The binder covers a face of the target where beta strands meet loops rich in aromatic side chains, with several lysines and arginines alongside. The target is an MmcQ/YjbR family DNA-binding protein from Actinomycetes, and the binder is a helical miniprotein of 88 residues. All structures and binding effects here are predicted by computation, not measured in a laboratory.

Target sequence: MATFDELTALALALPGTHQEETWEQVTFRVGRKIFAMGRPETGEATVKAAPAEQAELVAAAPGVFSVAPYTGRFGWVRVRLAGLEAAELGELLTDAWRSVTPKRVVREHGG

Starting binder: SNITREEAERRYRTLLANAEELIEALKGKYPDLYETIKAVFKEIERQFRRYLRDGRTPAALRHFHRALLNFFESYLILKSDYDQAEDN

Modelled complex:
């Protein structure tokens, strides 16, 4: 089962990623672009996703994935970390990171 | 905790002023969300006042703060989209 510490480690391992607390959310960013955020004490995180992927995740596992208010048309998915394995979380984070990272850097990472 | 009604009102006003600034920043790019979010915050204020009338002052602040945390998350999502458009 994933934890916020594991999320932090997985996110910071992605090239160019740093963390910053803004408006009471720990945010993970490449440059100014946020791809994941959360509050450690909640056991939840919100991760950037395409709208179609957001819809698929929520439909497949509504006890794990949900949508933050006002944001459905932009993708992003809330994740209950205890409902997800670290490998699955790593894949979700990598996809989010890819969406905000220059293509050259993504290709050098293998992806 | 033993917070007075007057202190809860002051804390509420300070937190709301921050939220209002962020809500106003959404108006230009997300006018439909701006109106919806403003309406939600009017209801949040009504609920805050109800908690105060019922003598539930600490709960009033906790309820309001949780609503703010949800908004801050959503704001950062929306702001991220807006900032990406400006950078491209």
């Amino acid at each position: 089962m994933a934890t916020f510490d594991e999320l932090t480690a997985l996110a910071l391992a992605l090239p160019g990623t740093h963390q910053e607390e803004t408006w009471e959310q720990v945010t993970f960013r490449v440059g100014r672009k946020i791809f994941a955020m959360g509050r450690p004490e909640t056991g939840e995180a919100t991760v950037k996703a395409a709208p179609a992927e957001q819809a698929e995740l929520v439909a497949a596992a509504p006890g794990v994935f949900s949508v933050a208010p006002y944001t459905g048309r932009f993708g992003w998915v809330r994740v209950r970390l205890a409902g997800l394995e670290a490998a699955e979380l790593g894949e979700l984070l990598t996809d989010a990171w890819r969406s905000v990272t220059p293509k050259r850097v993504v290709r050098e990472h293998g992806g | 905790s033993n917070i007075t009604r007057e202190e809860a009102e002051r804390r509420y006003r300070t937190l709301l002023a921050n939220a209002e600034e962020l809500i106003e920043a959404l108006k230009g790019k997300y006018p439909d969300l701006y109106e919806t979010i403003k309406a939600v915050f009017k209801e949040i204020e009504r609920q805050f006042r109800r908690y105060l009338r019922d003598g539930r002052t600490p709960a009033a602040l906790r309820h309001f703060h949780r609503a703010l945390l949800n908004f801050f998350e959503s704001y950062l999502i929306l702001k991220s989209d807006y900032d990406q458009a400006e950078d491209n």

At the start, binder helix 3 supplies most of the interface, while helix 2 meets the target loop carrying Y70, R73 and F74. Each trial makes one or two swaps in the template, meaning the best binder so far, and is judged against it.

Trial 1. Might L76->F make this design a weaker binder?

Prediction: Yes, a far weaker one. On helix 3, L76 nestles among target T22, W23, Q25, I34 and M37. With phenylalanine there, no reliable bound arrangement emerges, which suggests that the larger, rigid ring does not fit where leucine does.

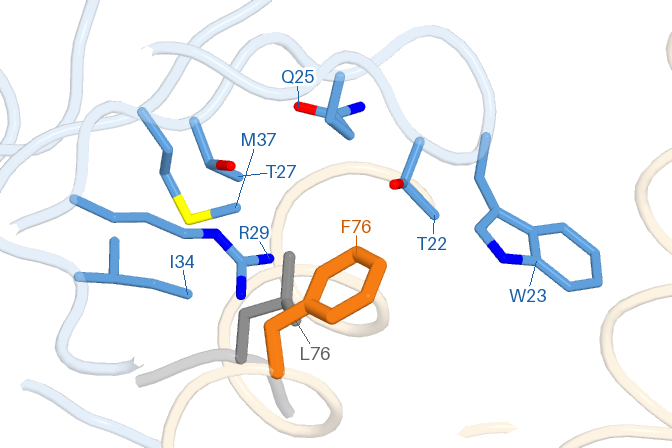
L76->F near target W23, Q25, I34 and M37, with the old side chain gray, the new one orange and target residues blue. Throughout, dashed lines are the polar contacts of just the one model drawn; only those that persist from model to model count as bonds in the text.

Trial 2. True or false: the variant with L22->V and T36->W is expected to bind less tightly than the template.

Prediction: True, less tightly. On helix 1, V22 reaches target W23, which L22 does not steadily touch. On helix 2, W36 rests against target Y70 as threonine does. Binder H65 loses its hydrogen bond to target E24, but the contacts do not show which swap is responsible.

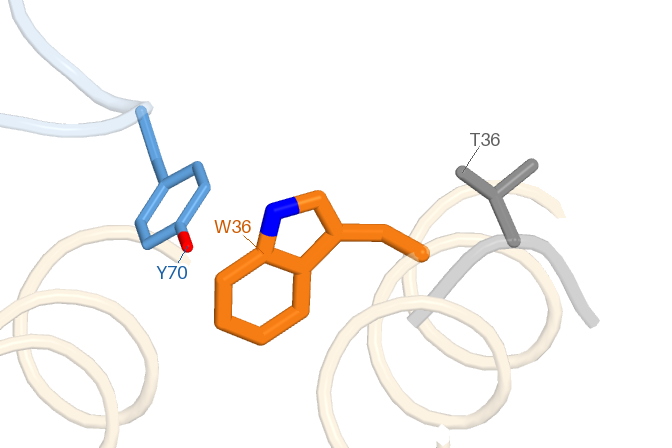
T36->W beside target Y70, with the old binder laid onto the new pose.

Trial 3. If E73->Y is introduced, does modelled binding go down?

Prediction: Yes, it drops sharply. E73, on helix 3, lies against target M37, hydrogen-bonds to target T46 and forms a salt bridge with target R78. The tyrosine variant cannot be placed with confidence. A bulky, neutral ring probably cannot replace a carboxylate at this polar site.

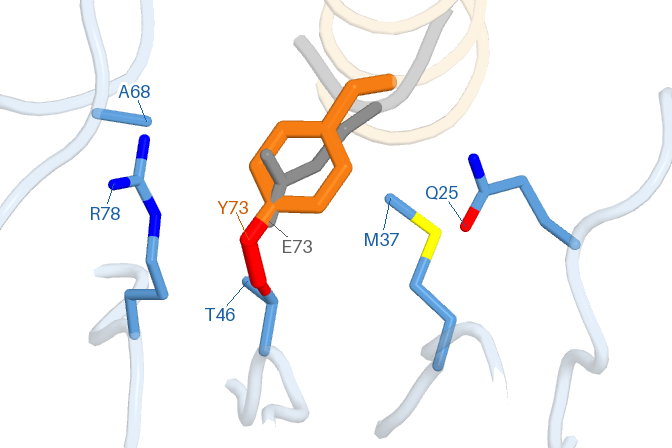
E73->Y among target Q25, M37, T46 and R78.

Trial 4. What does D83->Y do to predicted binding?

Prediction: Improvement. The gain is large, and this variant becomes the template. Near the end of helix 3, D83 only grazes target R32, whereas Y83 packs against it, plausibly because an aromatic ring offers arginine a broad, flat face. Elsewhere, binder R11 and L69 gain contact with target W23 and binder F71 with target Y70, while binder L76 leaves target T22 and W23.

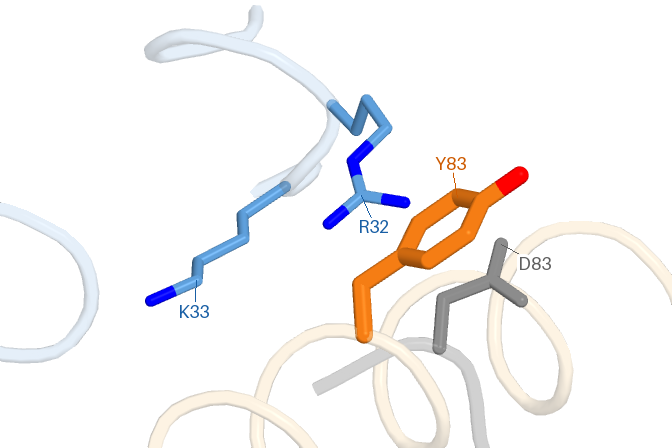
D83->Y beside target R32 and K33.

Trial 5. Are D32->N and V40->E together predicted to strengthen or weaken binding?

Prediction: They weaken it. Both sit on helix 2. D32 forms a salt bridge with target R73 and touches target F74, while neutral N32 scarcely reaches that arginine. E40 keeps valine's contact with target Y70 and adds a hydrogen bond. The lost charge pair may outweigh that bond, though neither swap is tested alone.

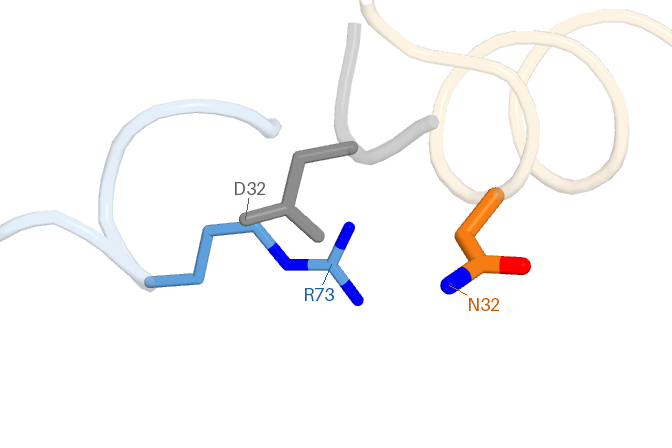
D32->N beside target R73, with the old binder laid onto the new pose.

Trial 6. Is L69->Y with F71->Q an upgrade?

Prediction: No, a steep downgrade. On helix 3, L69 touches target W23 and R39, but Y69 keeps only the arginine. Q71 hardly meets target Y70, against which F71 packs. Poorer packing on these aromatic residues is a plausible cause, and either swap could contribute.

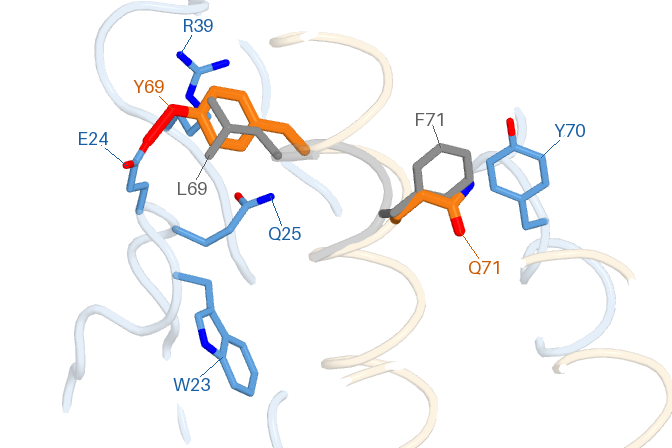
L69->Y and F71->Q with target W23, R39 and Y70.

Trial 7. Would E73->W with I77->V make for a weaker binder?

Prediction: Yes, a much weaker one. In the template, E73 bonds to target T46 and R78, and I77, a turn along helix 3, contacts target M37, T71 and W76. The variant finds no dependable pose. This echoes trial 3, so replacing the acid with a ring is the likely problem, although valine may play a part.

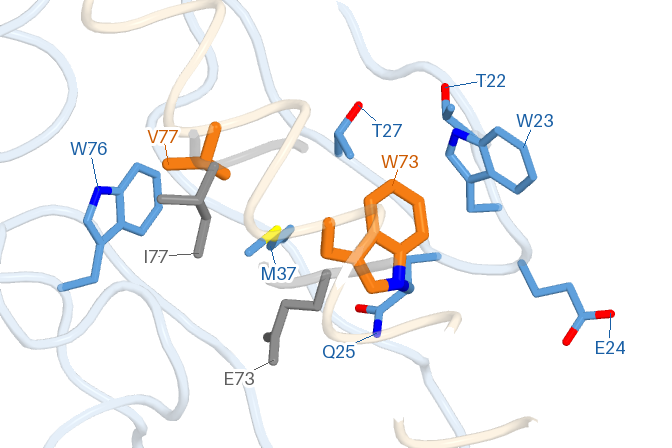
E73->W and I77->V near target W23, Q25, M37 and W76.

Trial 8. True or false: R11->Y with S80->M loosens computed binding.

Prediction: False; binding is roughly equal, and the template stays. On helix 1, Y11 keeps arginine's contact with target W23 but loses the salt bridge to target E24. On helix 3, M80 gives up serine's hydrogen bond to the backbone of target I34 and spreads its packing to target K33 and W76. Added packing may offset the lost polar bonds.

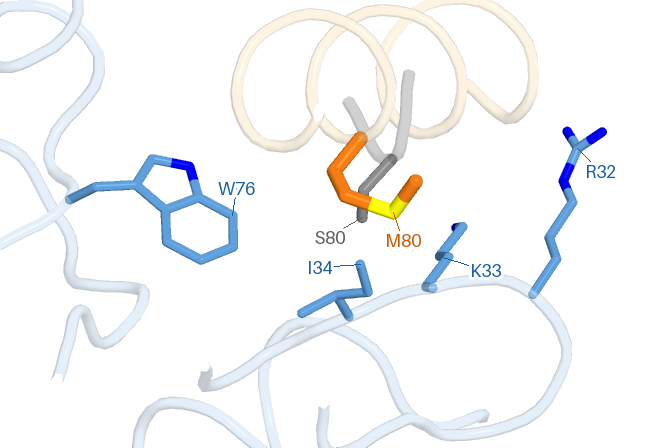
S80->M among target R32, K33, I34 and W76.

Trial 9. If F72->R goes in, does predicted binding fall?

Prediction: Yes, a long way. F72, on helix 3, sits against target T22 and W23, and R72 retains only the tryptophan. Binder R11 and T14 also lose hold of target W23. The phenyl ring seems to support a nonpolar cluster that a charged side chain disturbs.

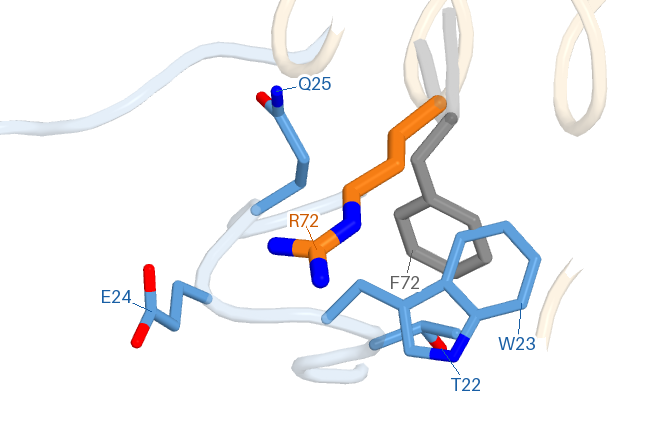
F72->R beside target T22, W23, E24 and Q25.

Trial 10. What verdict describes the modelled effect of L78->G on binding?

Prediction: Decline. The loss is large. L78 leans on target T71 and F74, whereas glycine has no side chain and makes no lasting contact. The missing hydrophobic packing probably matters, and glycine's flexibility may also unsettle helix 3.

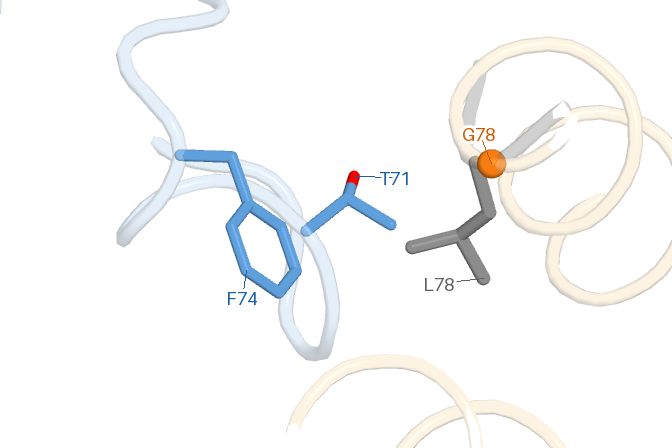
L78->G beside target T71 and F74.

Trial 11. Is L69->K expected to strengthen or weaken binding?

Prediction: It weakens it. Lysine loses leucine's contact with target W23 and brings a positive charge close to target R39. Binder R11 and T14 also part from target W23, and R11 loses its salt bridge to target E24. These wider losses on helix 1 may matter more than the like charges.

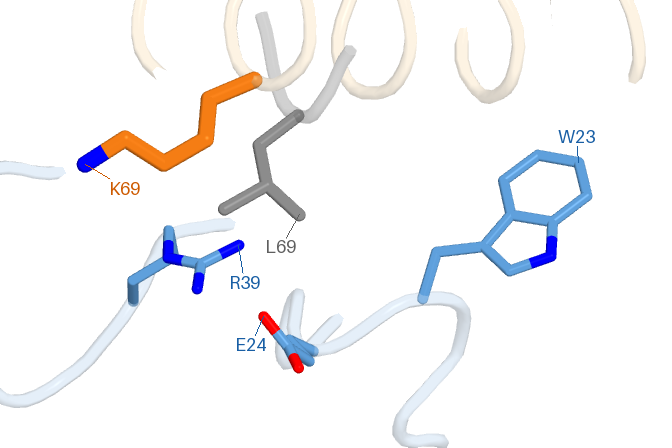
L69->K near target W23, E24 and R39.

Trial 12. Does L15->M with D81->F count as an upgrade?

Prediction: No, a downgrade. On helix 1, M15 touches target W23 just as leucine does. On helix 3, F81 exchanges aspartate's salt bridge with target K48 for packing against target F74. That looks like a poor trade, though its effect cannot be separated from that of M15.

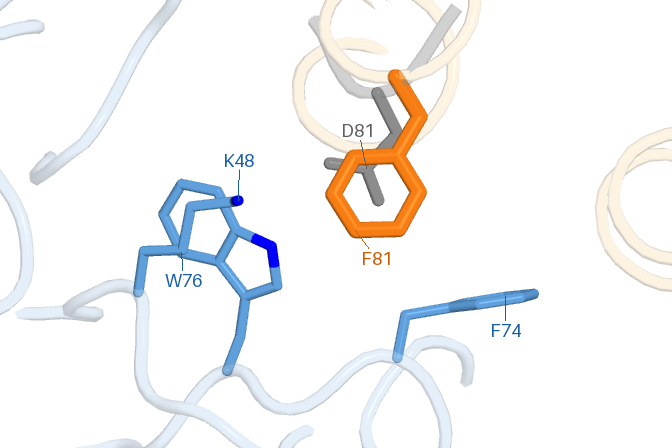
D81->F among target K48, F74 and W76.

Trial 13. Might Y83->D with D87->E leave the binder weaker?

Prediction: Yes, far weaker. D83 has no stable contact to replace tyrosine's packing against target R32. At the tip of helix 3, E87 keeps the salt bridge that D87 makes with target K33. Since the first swap reverses trial 4, losing the ring is the likelier cause.

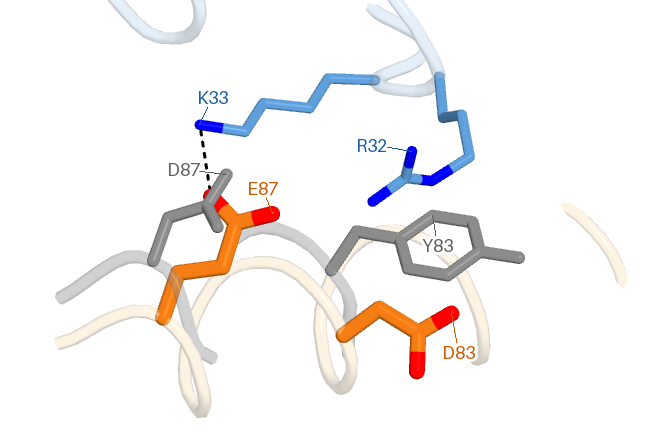
Y83->D and D87->E beside target R32 and K33.

Trial 14. True or false: with L33->V and F71->K, the design is predicted to bind less tightly than the template.

Prediction: False; it binds more tightly, and both swaps enter the template. V33, on helix 2, still touches target F74, and K71 lies against target Y70 as phenylalanine does. Binder A39 also gains contact with that tyrosine. Lysine can pair favorably with an aromatic ring, but such similar contacts do not clearly explain the gain.

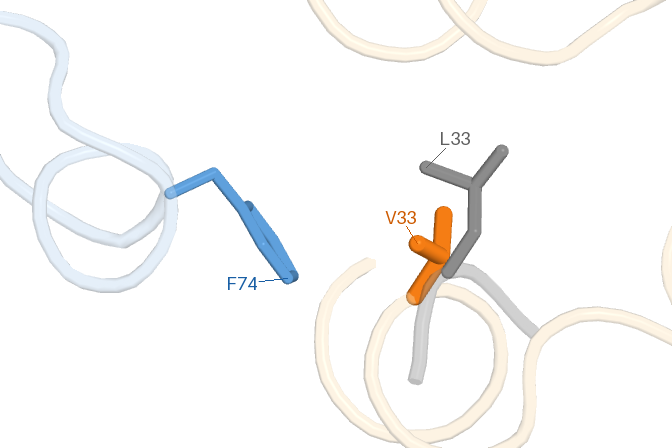
L33->V beside target F74.

Trial 15. If I77->A and D87->E are introduced, does computed binding go down?

Prediction: No, it goes up, and both swaps are carried forward. A77 loses isoleucine's contact with target M37 but keeps target T71 and W76. D87 has no steady partner in this template, whereas the longer E87 forms salt bridges with target R32 and K33. Binder E73 also gains a hydrogen bond to target Q25. A closer seating of helix 3, the acid's longer reach, or both could be responsible.

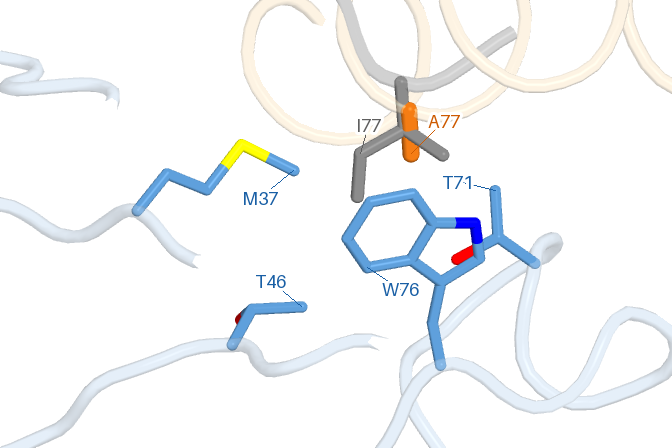
I77->A among target M37, T46, T71 and W76.

Trial 16. What is the predicted consequence of L69->R for binding?

Prediction: Negligible. The template keeps leucine. Like lysine in trial 11, arginine loses target W23 and sits close to the positive target R39, but here the other contacts survive. A like charge is evidently tolerable, whether because of arginine itself or the changed template.

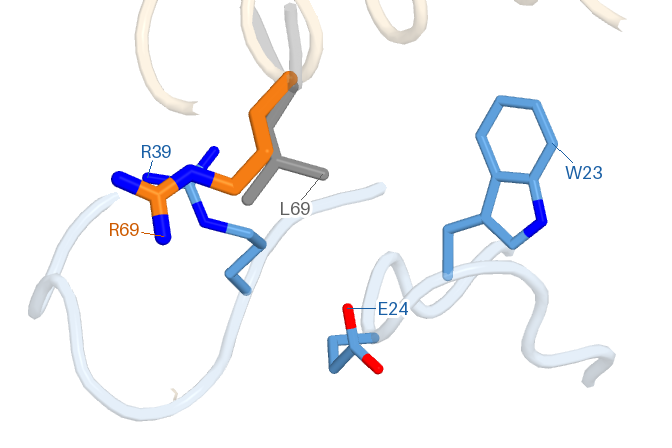
L69->R near target W23, E24 and R39.

Trial 17. Is K71->R predicted to strengthen or weaken binding?

Prediction: Neither; it stays about the same, and lysine remains. Both long, positive side chains rest on target Y70, so they probably do the same job. Binder S74 loses its hydrogen bond to the backbone of target P69 at no apparent cost.

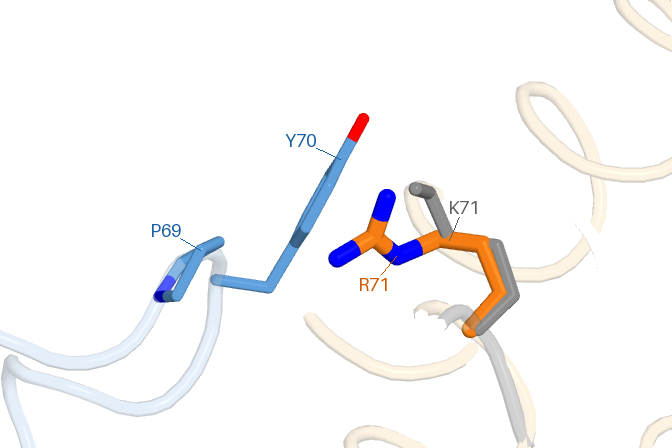
K71->R beside target P69 and Y70.

Trial 18. Is E43->M with E73->H an upgrade?

Prediction: No, a major downgrade. On helix 2, M43 keeps glutamate's contact with target Y70. H73 preserves the hydrogen bonds to target Q25 and T46 and the packing against target M37, but lacks the salt bridge to target R78. Together with trials 3 and 7, this points to the negative charge at binder position 73, although M43 is not tested alone.

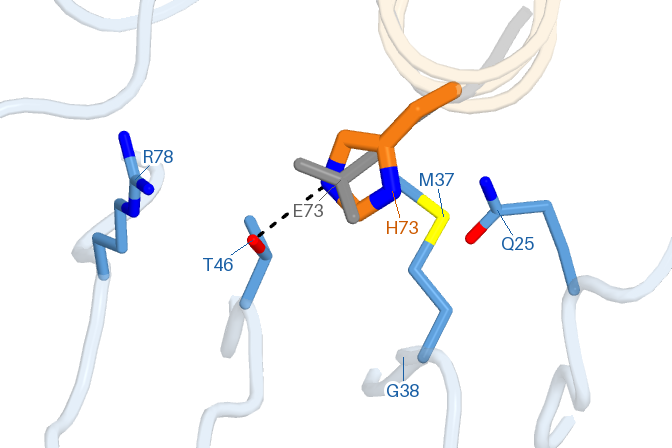
E73->H among target Q25, M37, T46 and R78.

Trial 19. Would K71->L with E87->D make this a weaker binder?

Prediction: Not weaker, just about equivalent, so the template is unchanged. Leucine takes over lysine's packing against target Y70. D87 packs less against target K33 than glutamate does, but keeps the salt bridges to target R32 and K33. Preserving these main contacts probably accounts for the tie.

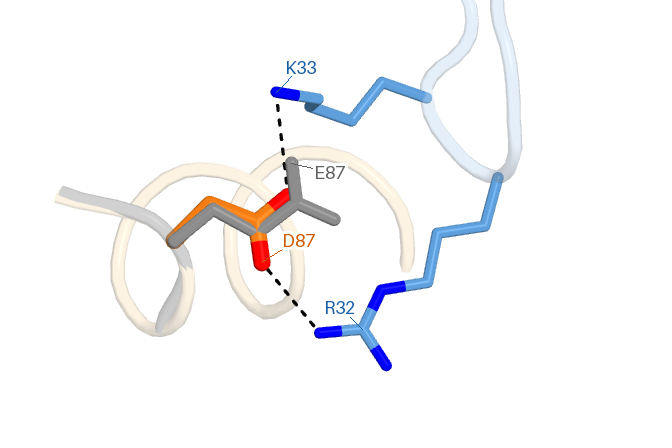
E87->D beside target R32 and K33.

The best design overall is the template from trial 15, which carries L33->V, F71->K, I77->A, D83->Y and D87->E. It is predicted to bind far better than the starting design, and its interface is modelled with confidence.

Final binder: SNITREEAERRYRTLLANAEELIEALKGKYPDVYETIKAVFKEIERQFRRYLRDGRTPAALRHFHRALLNKFESYLALKSDYYQAEEN

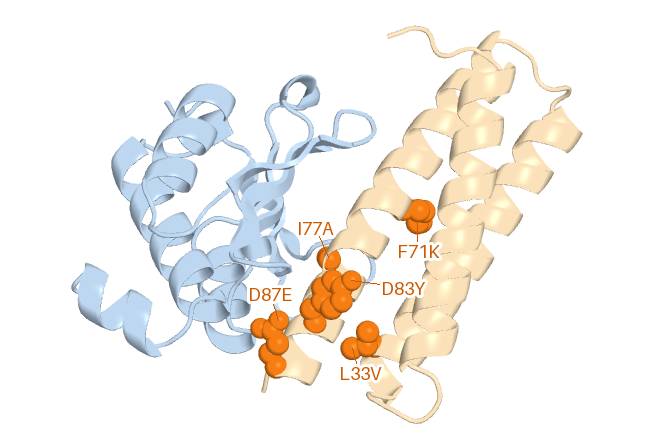
The whole final complex, with the target pale blue, the binder pale orange and side chains that differ from the start as orange spheres.

The predictions favor an interface carried by binder helix 3. They call for glutamate at 73 facing target T46 and R78, leucine at 76 against target M37, phenylalanine at 72 on target W23, and leucine at 78 on target T71 and F74. Tyrosine at 83, against target R32, is the one gain traced to a single swap. Acids at binder positions 32 and 81, paired with target R73 and K48, also appear useful, though that evidence comes from double swaps.

Other binder positions allow more choice. Position 71 accepts lysine, arginine or leucine against target Y70, and 87 accepts either acid. The smaller V33 and A77 each belong to a favorable pair of swaps. At 69, leucine serves well and arginine can match it, while lysine fares worse. Above all, the predictions favor avoiding a ring in place of the acid at 73, phenylalanine's bulk at 76, arginine at 72, glycine at 78 and a return to aspartate at 83.